The target is a putative Se/S carrier protein-like domain-containing protein from Clostridia, possibly represented here by a single domain.

Target sequence: MEKIQHYVLFPNHDNGMRLYNELKKLGVWAVIAPTPRSASKCCGISLMIKEEDIEAVQDCVSEHGIEILKIAAVEKDLNPHRDRYC

The binder is a nanobody (VHH), with this starting sequence: QVQLVESGGGLVQPGGSLRLSCAASGFPSTQFRLYTMGWFRQAPGQGLEAVAAISGYGGGTYYADSVKGRFTISRDNSKNTLYLQMNSLRAEDTAVYYCAAVPLRRDFYEDNVAYWGQGTLVTVSS

Structure prediction before any mutation:
């Protein structure tokens, strides 16, 4: 089984930081990360989240009026040193 | 503004049952689900004890060892309401019971409580 990492993608940095701060208040794990090329054709910053928290993150996004592009599921690369990010 | 209001307390004989309710208001939309809801209690002359807690997203339930098998926590997210079914009550269950809201993924400790109810008295006595 390949492992999947979920990324929240944003139209701009401000929405990313807003979601990050709200998730931190909730104690929900989130890590600021460069957007993988396989998840977006554009470079940018994303939030890594856990699969178990997707529904809570979606509700948090809706509750606070945060704008996201999508939540992308990306197959994890077992070689993290490859240049797969922007 | 968020308010938590408990009800269902009272006097009951040992071995009896009570059902506590906690009505939450002031939570917009889906915000109630973003809190782990639960109950603390404080017996006379004692500190606060976490009794039971329930996640908004299927993260499970917690029960203190002293109440396992006798108490059942539940929630109705569509009504913003938390419940505690208390069966096989004992004199040592006598306490003021407080509804509490803790941010979803923080531990259910009193220091993490974002919102407290005013409490409802449960007295278990012959």
């Amino acid at each position: 089984m390949e492992k999947i990492q979920h990324y929240v993608l944003f139209p701009n940095h401000d929405n990313g930081m807003r979601l990050y701060n709200e998730l931190k208040k909730l104690g929900v794990w989130a890590v600021i990360a460069p957007t993988p090329r396989s998840a977006s054709k554009c470079c940018g910053i994303s939030l890594m989240i856990k699969e178990e928290d997707i529904e809570a993150v979606q509700d948090c996004v809706s509750e606070h009026g945060i704008e996201i592009l999508k939540i992308a599921a990306v197959e994890k690369d077992l070689n993290p040193h490859r240049d797969r990010y922007c | 503004q968020v308010q938590l209001v408990e009800s269902g307390g009272g006097l009951v004989q040992p071995g009896g049952s009570l059902r506590l309710s906690c009505a939450a208001s002031g939570f917009p939309s889906t915000q109630f689900r973003l809190y782990t809801m639960g109950w603390f209690r404080q017996a006379p002359g004692q500190g606060l004890e976490a009794v039971a807690a329930i996640s908004g997203y299927g993260g499970g339930t917690y029960y203190a060892d002293s109440v396992k098998g006798r108490f059942t926590i539940s929630r109705d997210n569509s009504k913003n309401t938390l419940y505690l079914q208390m069966n096989s009550l004992r004199a040592e269950d006598t306490a003021v019971y407080y509804c509490a809201a803790v941010p979803l993924r923080r531990d259910f400790y009193e220091d993490n409580v974002a919102y407290w109810g005013q409490g409802t008295l449960v007295t278990v006595s012959s």

Numbering is sequential along each chain and follows no antibody scheme. The site on the target spans two helical stretches. One carries Lys24, Lys25 and Leu26 and leads into a loop at Gly27 and Val28. The other is strongly acidic, with Glu52, Asp53, Glu55, Asp59 and Glu63 around Ala56 and Cys60. All structures are computed rather than measured, and each effect on binding reflects how a structure prediction model judges the interface.

## Mutant 1: L34F

The L34F variant is predicted to associate with the target more readily than the starting design. In CDR1, Leu34 rests against target Leu26, Ala56 and Cys60. Phe34 keeps Leu26 and Cys60 and trades Ala56 for Asp59 and Glu63, so the larger ring probably covers this partly nonpolar patch better. Nearby, binder Gln31 switches from packing to hydrogen bonding with target Glu63, and binder Thr30 leaves target Asp59. L34F is carried forward.

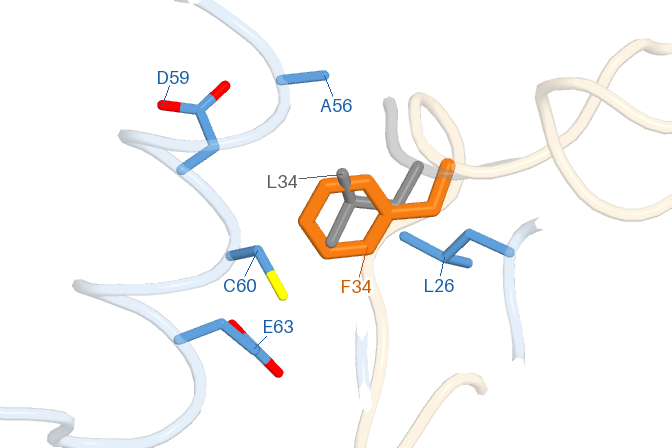
L34F, with the old side chain gray, the new one orange, and target Leu26, Ala56, Asp59, Cys60 and Glu63 blue. Dashes in these pictures mark polar contacts in a single prediction; the text counts only contacts that most of the models share.

## Mutant 2: F34N and R105I

If F34N and R105I are made, the binder is expected to bind far worse than the best design so far. No reliable pose emerges. Asparagine replaces the Phe34 ring with a small polar group, while isoleucine cannot reproduce the salt bridge from CDR3 Arg105 to target Asp53. Either loss could be responsible, and both mutations are dropped.

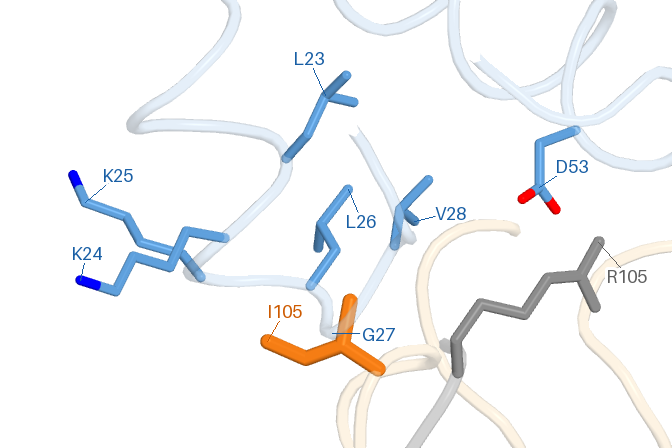
R105I laid onto the earlier design's pose, near target Leu26, Gly27, Val28 and Asp53.

## Mutant 3: R33I and R105A

The computed result for R33I with R105A is much weaker binding. The binder cannot be placed with confidence. In the best design so far, Arg33 pairs with target Glu55 and Arg105 with target Asp53, so removing both positive charges plausibly costs attraction to the acidic helix. Neither mutation is kept.

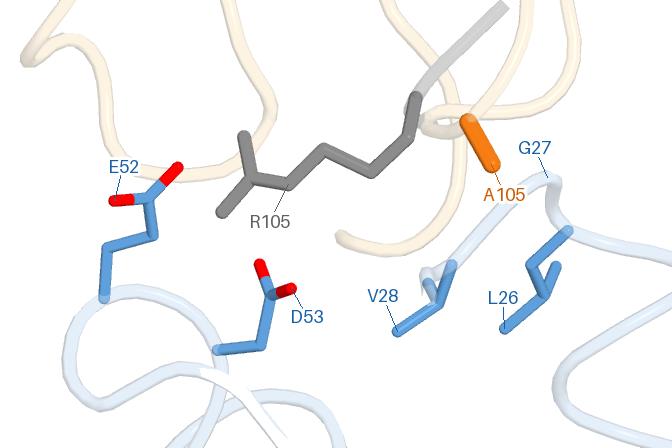
R105A superimposed on the earlier design's pose, with target Leu26, Gly27, Val28, Glu52 and Asp53.

## Mutant 4: P28S and R33K

With P28S and R33K, the nanobody is predicted to associate more readily than the best design so far. Ser28, like the proline before it, only grazes target Glu63. Lys33 keeps the positive charge, but its salt bridge is to target Asp59 instead of Glu55. Binder Thr30 now lies against target Asp59 and Glu63, and binder Gln31 adds packing against Glu63. Removing proline may let CDR1 settle closer, though this pair does not separate the two effects. Both mutations are carried forward.

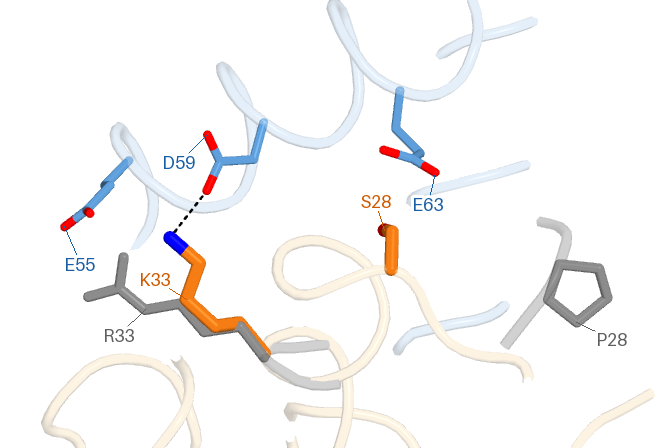
R33K and P28S beside target Glu55, Asp59 and Glu63.

## Mutant 5: T30P and R106M

If T30P and R106M are introduced, predicted binding is far worse. Pro30 touches target Leu26 in place of Asp59 and Glu63, and binder Ser29 gains a hydrogen bond to target His64, suggesting that CDR1 sits differently. In CDR3, Met106 still meets target Gly27 but lacks arginine's hydrogen bond to the backbone of target Lys24. Either change could matter, and the pair is discarded.

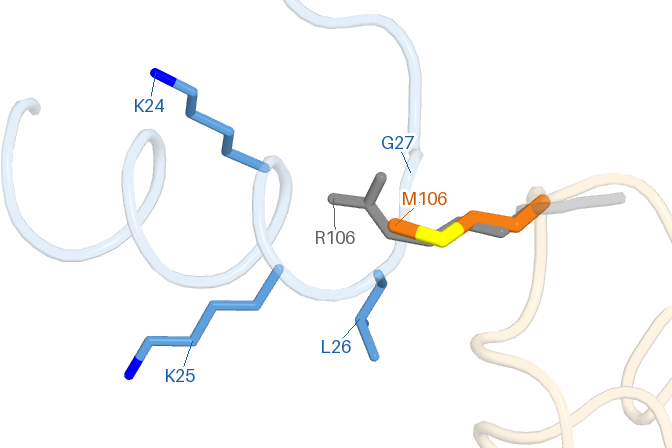
R106M beside target Lys24, Lys25, Leu26 and Gly27.

## Mutant 6: R105A

For R105A alone, computed binding is much weaker, with no dependable pose. Arg105 makes a backbone-to-backbone hydrogen bond with target Leu26, lies along Gly27 and Val28, and forms a salt bridge with Asp53. Alanine retains the backbone groups, so the loss points to the reach and charge of the side chain. Arg105 stays.

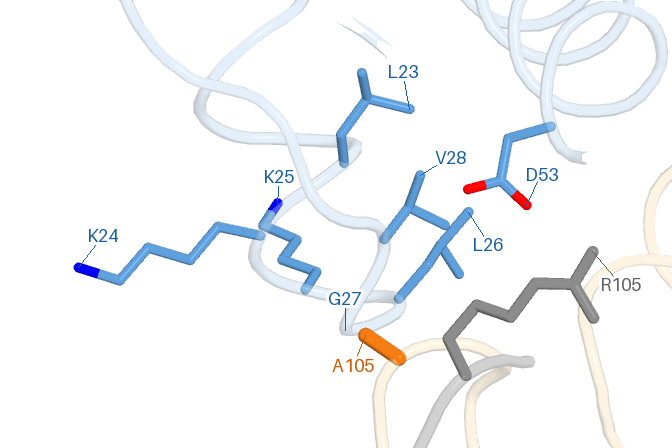
R105A laid onto the earlier design's pose, with target Leu23 through Val28 and Asp53.

## Mutant 7: Y57V and P103W

The variant carrying Y57V and P103W is predicted to associate far less readily than the best design so far, and its placement is uncertain. Tyr57 in CDR2 covers target Glu55, Ala56 and Asp59 and hydrogen bonds to Asp59, whereas valine has neither ring nor hydroxyl. Tryptophan may also be too bulky where CDR3 Pro103 meets target Leu26. Both mutations are dropped.

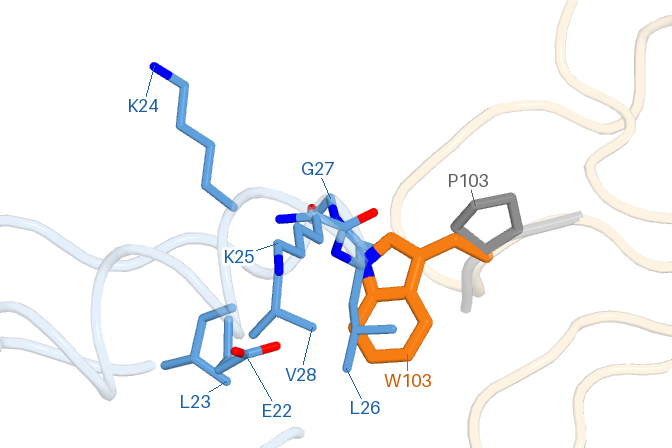
P103W superimposed on the earlier design's pose, with target Glu22 through Val28.

## Mutant 8: R105Y

If R105Y is made, the binder is expected to bind far worse. Tyr105 nevertheless keeps the backbone bond to target Leu26 and the contacts with Gly27 and Val28, and even hydrogen bonds to Asp53. The salt bridge there is gone, and binder Arg106 slips off target Gly27, although binder Lys33 gains a bridge to target Glu55. With so much preserved, positive charge looks like the missing ingredient at position 105. Arginine is retained.

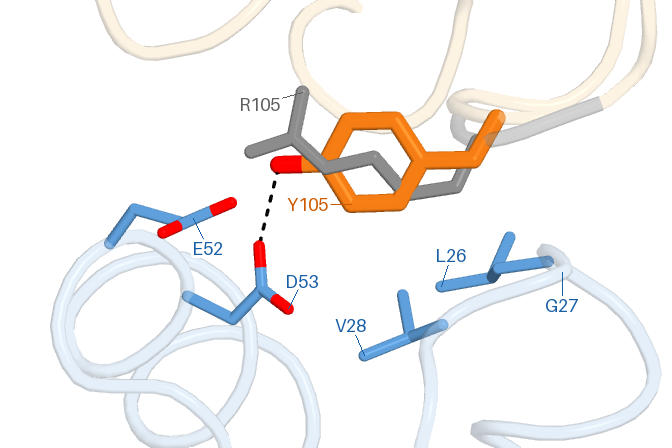
R105Y beside target Leu26, Gly27, Val28, Glu52 and Asp53.

## Mutant 9: F34P and P103I

Much weaker binding is computed for F34P with P103I. There is no trustworthy pose from which to read new contacts. Proline removes the ring that spans target Leu26, Asp59, Cys60 and Glu63, while isoleucine removes a backbone constraint from CDR3 beside target Leu26. Either loop could be reshaped, and neither mutation is kept.

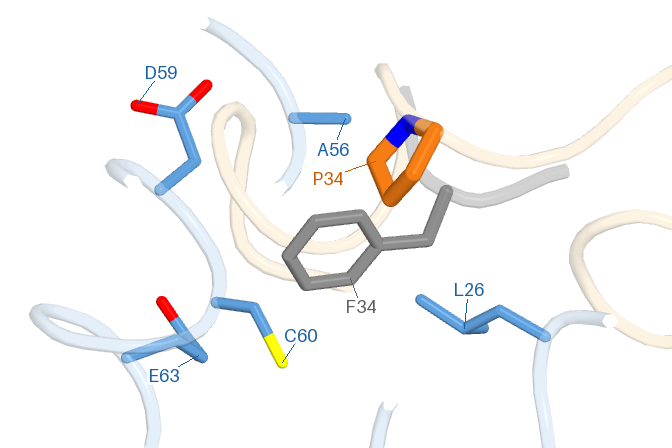
F34P laid onto the earlier design's pose, with target Leu26, Ala56, Asp59, Cys60 and Glu63.

## Mutant 10: Y57I and P103Y

With Y57I and P103Y, the nanobody is predicted to associate far less readily than the best design so far. Its pose is unresolved. Isoleucine cannot supply the hydrogen bond from Tyr57 to target Asp59, and a large ring replaces compact Pro103 next to target Leu26. As in mutant 7, the two positions change together, so their shares are unknown. The pair is set aside.

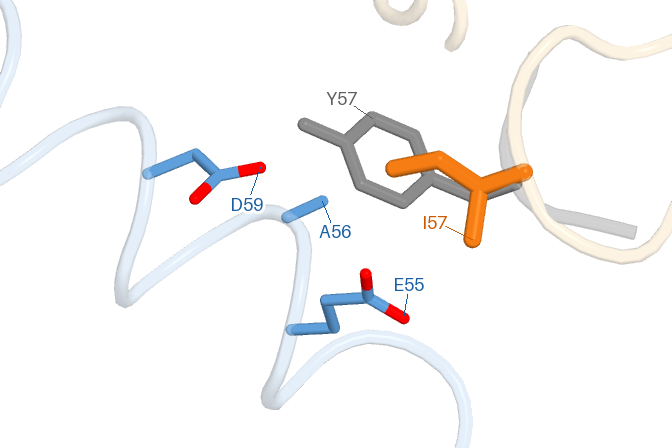
Y57I superimposed on the earlier design's pose, with target Glu55, Ala56 and Asp59.

## Mutant 11: K33R and Y109T

If K33R and Y109T are made, the binder is expected to bind better than the best design so far. Lys33 pairs only with target Asp59, whereas the broader charged group of Arg33 now bridges both Glu55 and Asp59. Binder position 109, in CDR3, has no persistent target contact as either residue. The double bridge is a plausible explanation, but an indirect effect of Thr109 cannot be excluded. Both mutations are carried forward.

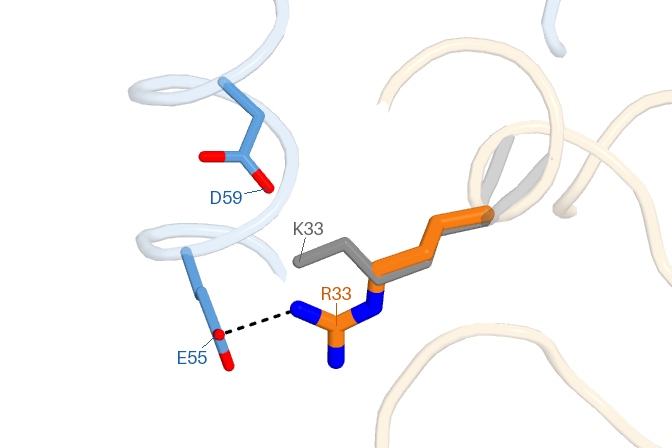
K33R beside target Glu55 and Asp59.

## Mutant 12: T30S and F34L

Computed binding is weaker for T30S with F34L. Ser30 keeps threonine's contacts and adds a hydrogen bond to target Glu63, while binder Gln31 loses its own. Leu34 picks up target Ala56 but no longer reaches Glu63. The result agrees with the preference for phenylalanine in mutant 1, although T30S may contribute. Neither mutation is kept.

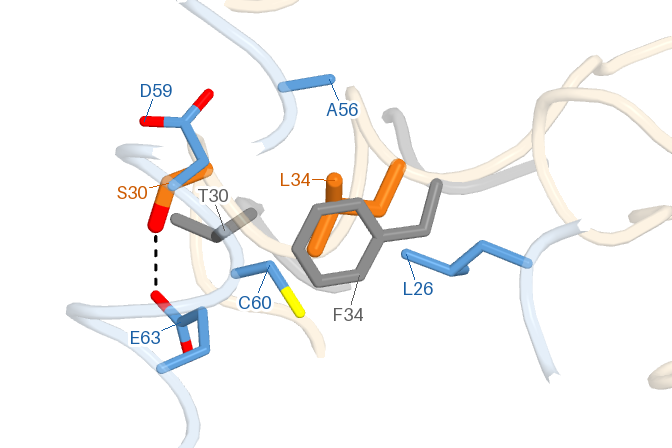
F34L and T30S beside target Leu26, Ala56, Asp59, Cys60 and Glu63.

## Mutant 13: F34V

The F34V variant is predicted to associate far less readily than the best design so far, and it has no convincing pose. Valine is nonpolar but short and branched close to the backbone, so it probably cannot span the surface from target Leu26 to Cys60 as leucine and phenylalanine do. Phe34 stays.

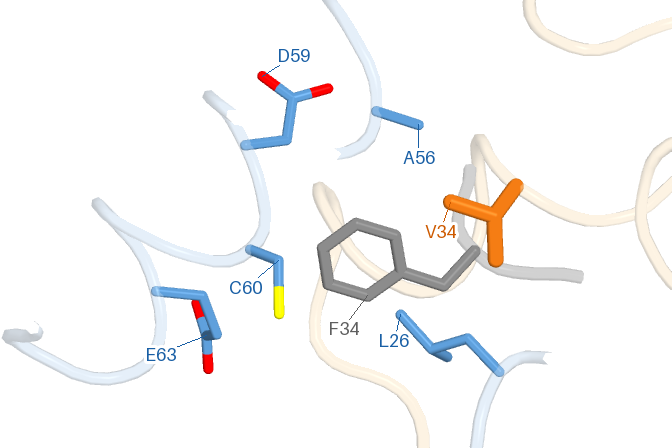
F34V laid onto the earlier design's pose, with target Leu26, Ala56, Asp59, Cys60 and Glu63.

## Mutant 14: F34L and R105A

If F34L and R105A are combined, predicted binding is far worse. The binder cannot be positioned reliably once it lacks both the ring over target Leu26 and Cys60 and the charge facing target Asp53. Mutants 1 and 6 suggest that each change is unfavorable separately, and both are dropped.

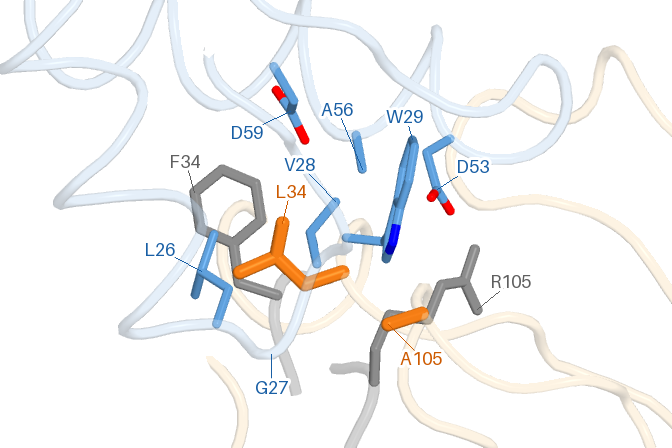
F34L and R105A superimposed on the earlier design's pose, near target Leu26, Gly27, Val28, Asp53, Ala56 and Asp59.

## Mutant 15: S28P

The computed effect of S28P is weaker binding. In the best design so far, Ser28 hydrogen bonds to target Glu63, which proline only brushes. Binder Thr30 also loses its contacts with target Asp59 and Glu63, and binder Arg33 loses its bridge to Asp59. This single change supports the idea that proline holds CDR1 in a shape less suited to the helix. Ser28 is retained.

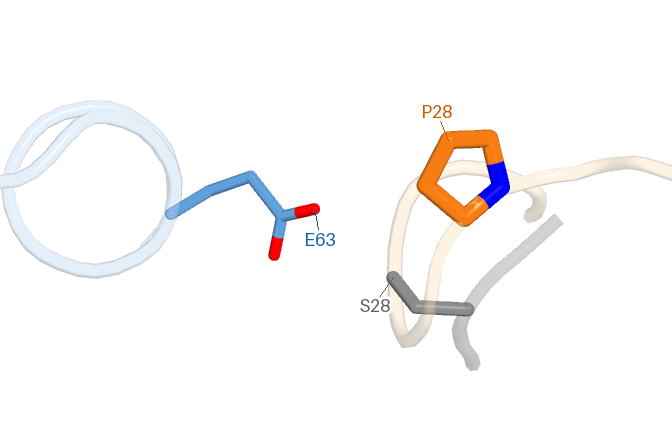
S28P beside target Glu63.

## Mutant 16: T30S and R105A

The variant with T30S and R105A is predicted to associate far less readily than the best design so far. Ala105 preserves the backbone bond to target Leu26 and the contacts with Gly27 and Val28, but not the Asp53 salt bridge. Ser30 scarcely reaches target Asp59 and Glu63, and binder Gln31 loses its hydrogen bond to Glu63. Given mutant 6, R105A could be enough to explain the drop. Both mutations are discarded.

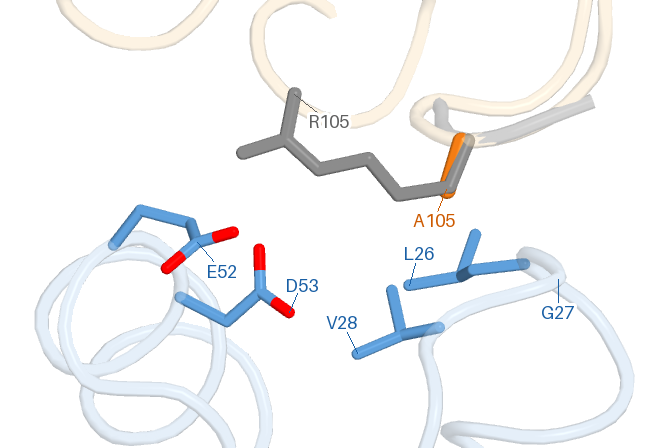
R105A beside target Leu26, Gly27, Val28, Glu52 and Asp53.

## Mutant 17: Q31K and P103Y

If Q31K and P103Y are made, the binder is expected to bind far worse. Lys31 exchanges a hydrogen bond for a salt bridge with target Glu63, and Tyr103 still meets target Leu26, so the mutated residues' own contacts do not explain the result. The cost may lie with their neighbors: binder Ser28 loses its hydrogen bond to target Glu63, binder Thr30 its packing there, and binder Arg106 its contact with target Gly27. Neither mutation is kept.

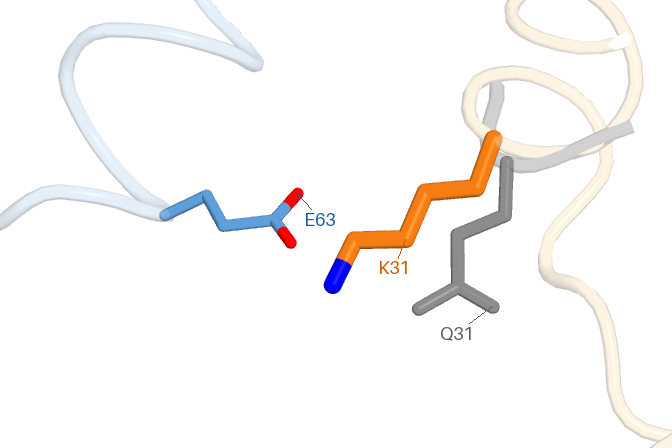
Q31K beside target Glu63, with the old binder laid onto the new pose.

## What the predictions favor

The best design overall is mutant 11, which differs from the start by P28S, L34F and Y109T. It is predicted to bind far better than the starting design, and its interface is modelled with confidence.

Final sequence: QVQLVESGGGLVQPGGSLRLSCAASGFSSTQFRFYTMGWFRQAPGQGLEAVAAISGYGGGTYYADSVKGRFTISRDNSKNTLYLQMNSLRAEDTAVYYCAAVPLRRDFTEDNVAYWGQGTLVTVSS

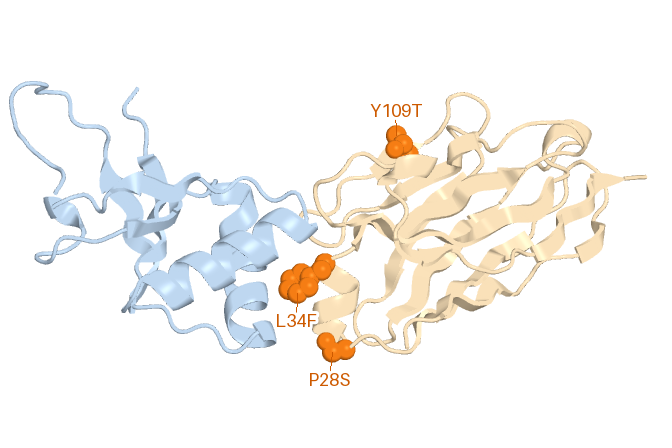
The whole final complex, with the target pale blue, the binder pale orange, and side chains that differ from the start as orange spheres.

The clearest preferences are at binder positions 34 and 105. Position 34 favors a large nonpolar side chain over target Leu26 and Cys60, with phenylalanine ahead of leucine and valine far behind. Position 105 favors arginine, which follows the target loop and reaches Asp53. Neither alanine nor tyrosine substitutes for it.

Along the acidic helix, the predictions favor serine over proline at binder position 28. The best design also sets polar Thr30 and Gln31 against target Glu63, and Arg33 across target Glu55 and Asp59, though the advantage of arginine over lysine is never isolated. Binder Tyr57, Pro103 and Arg106 complete the interface, supplying a hydrogen-bonding ring at target Asp59, a compact contact at Leu26 and a donor to the Lys24 backbone. They are worth preserving, with the caveat that each is changed only alongside another position.

The changes to avoid are shrinking position 34, neutralizing position 105, placing proline at position 28 and probably at 30 or 34, and possibly adding bulk at 103. A new salt bridge or hydrogen bond does not ensure better predicted binding when neighboring contacts are lost with it.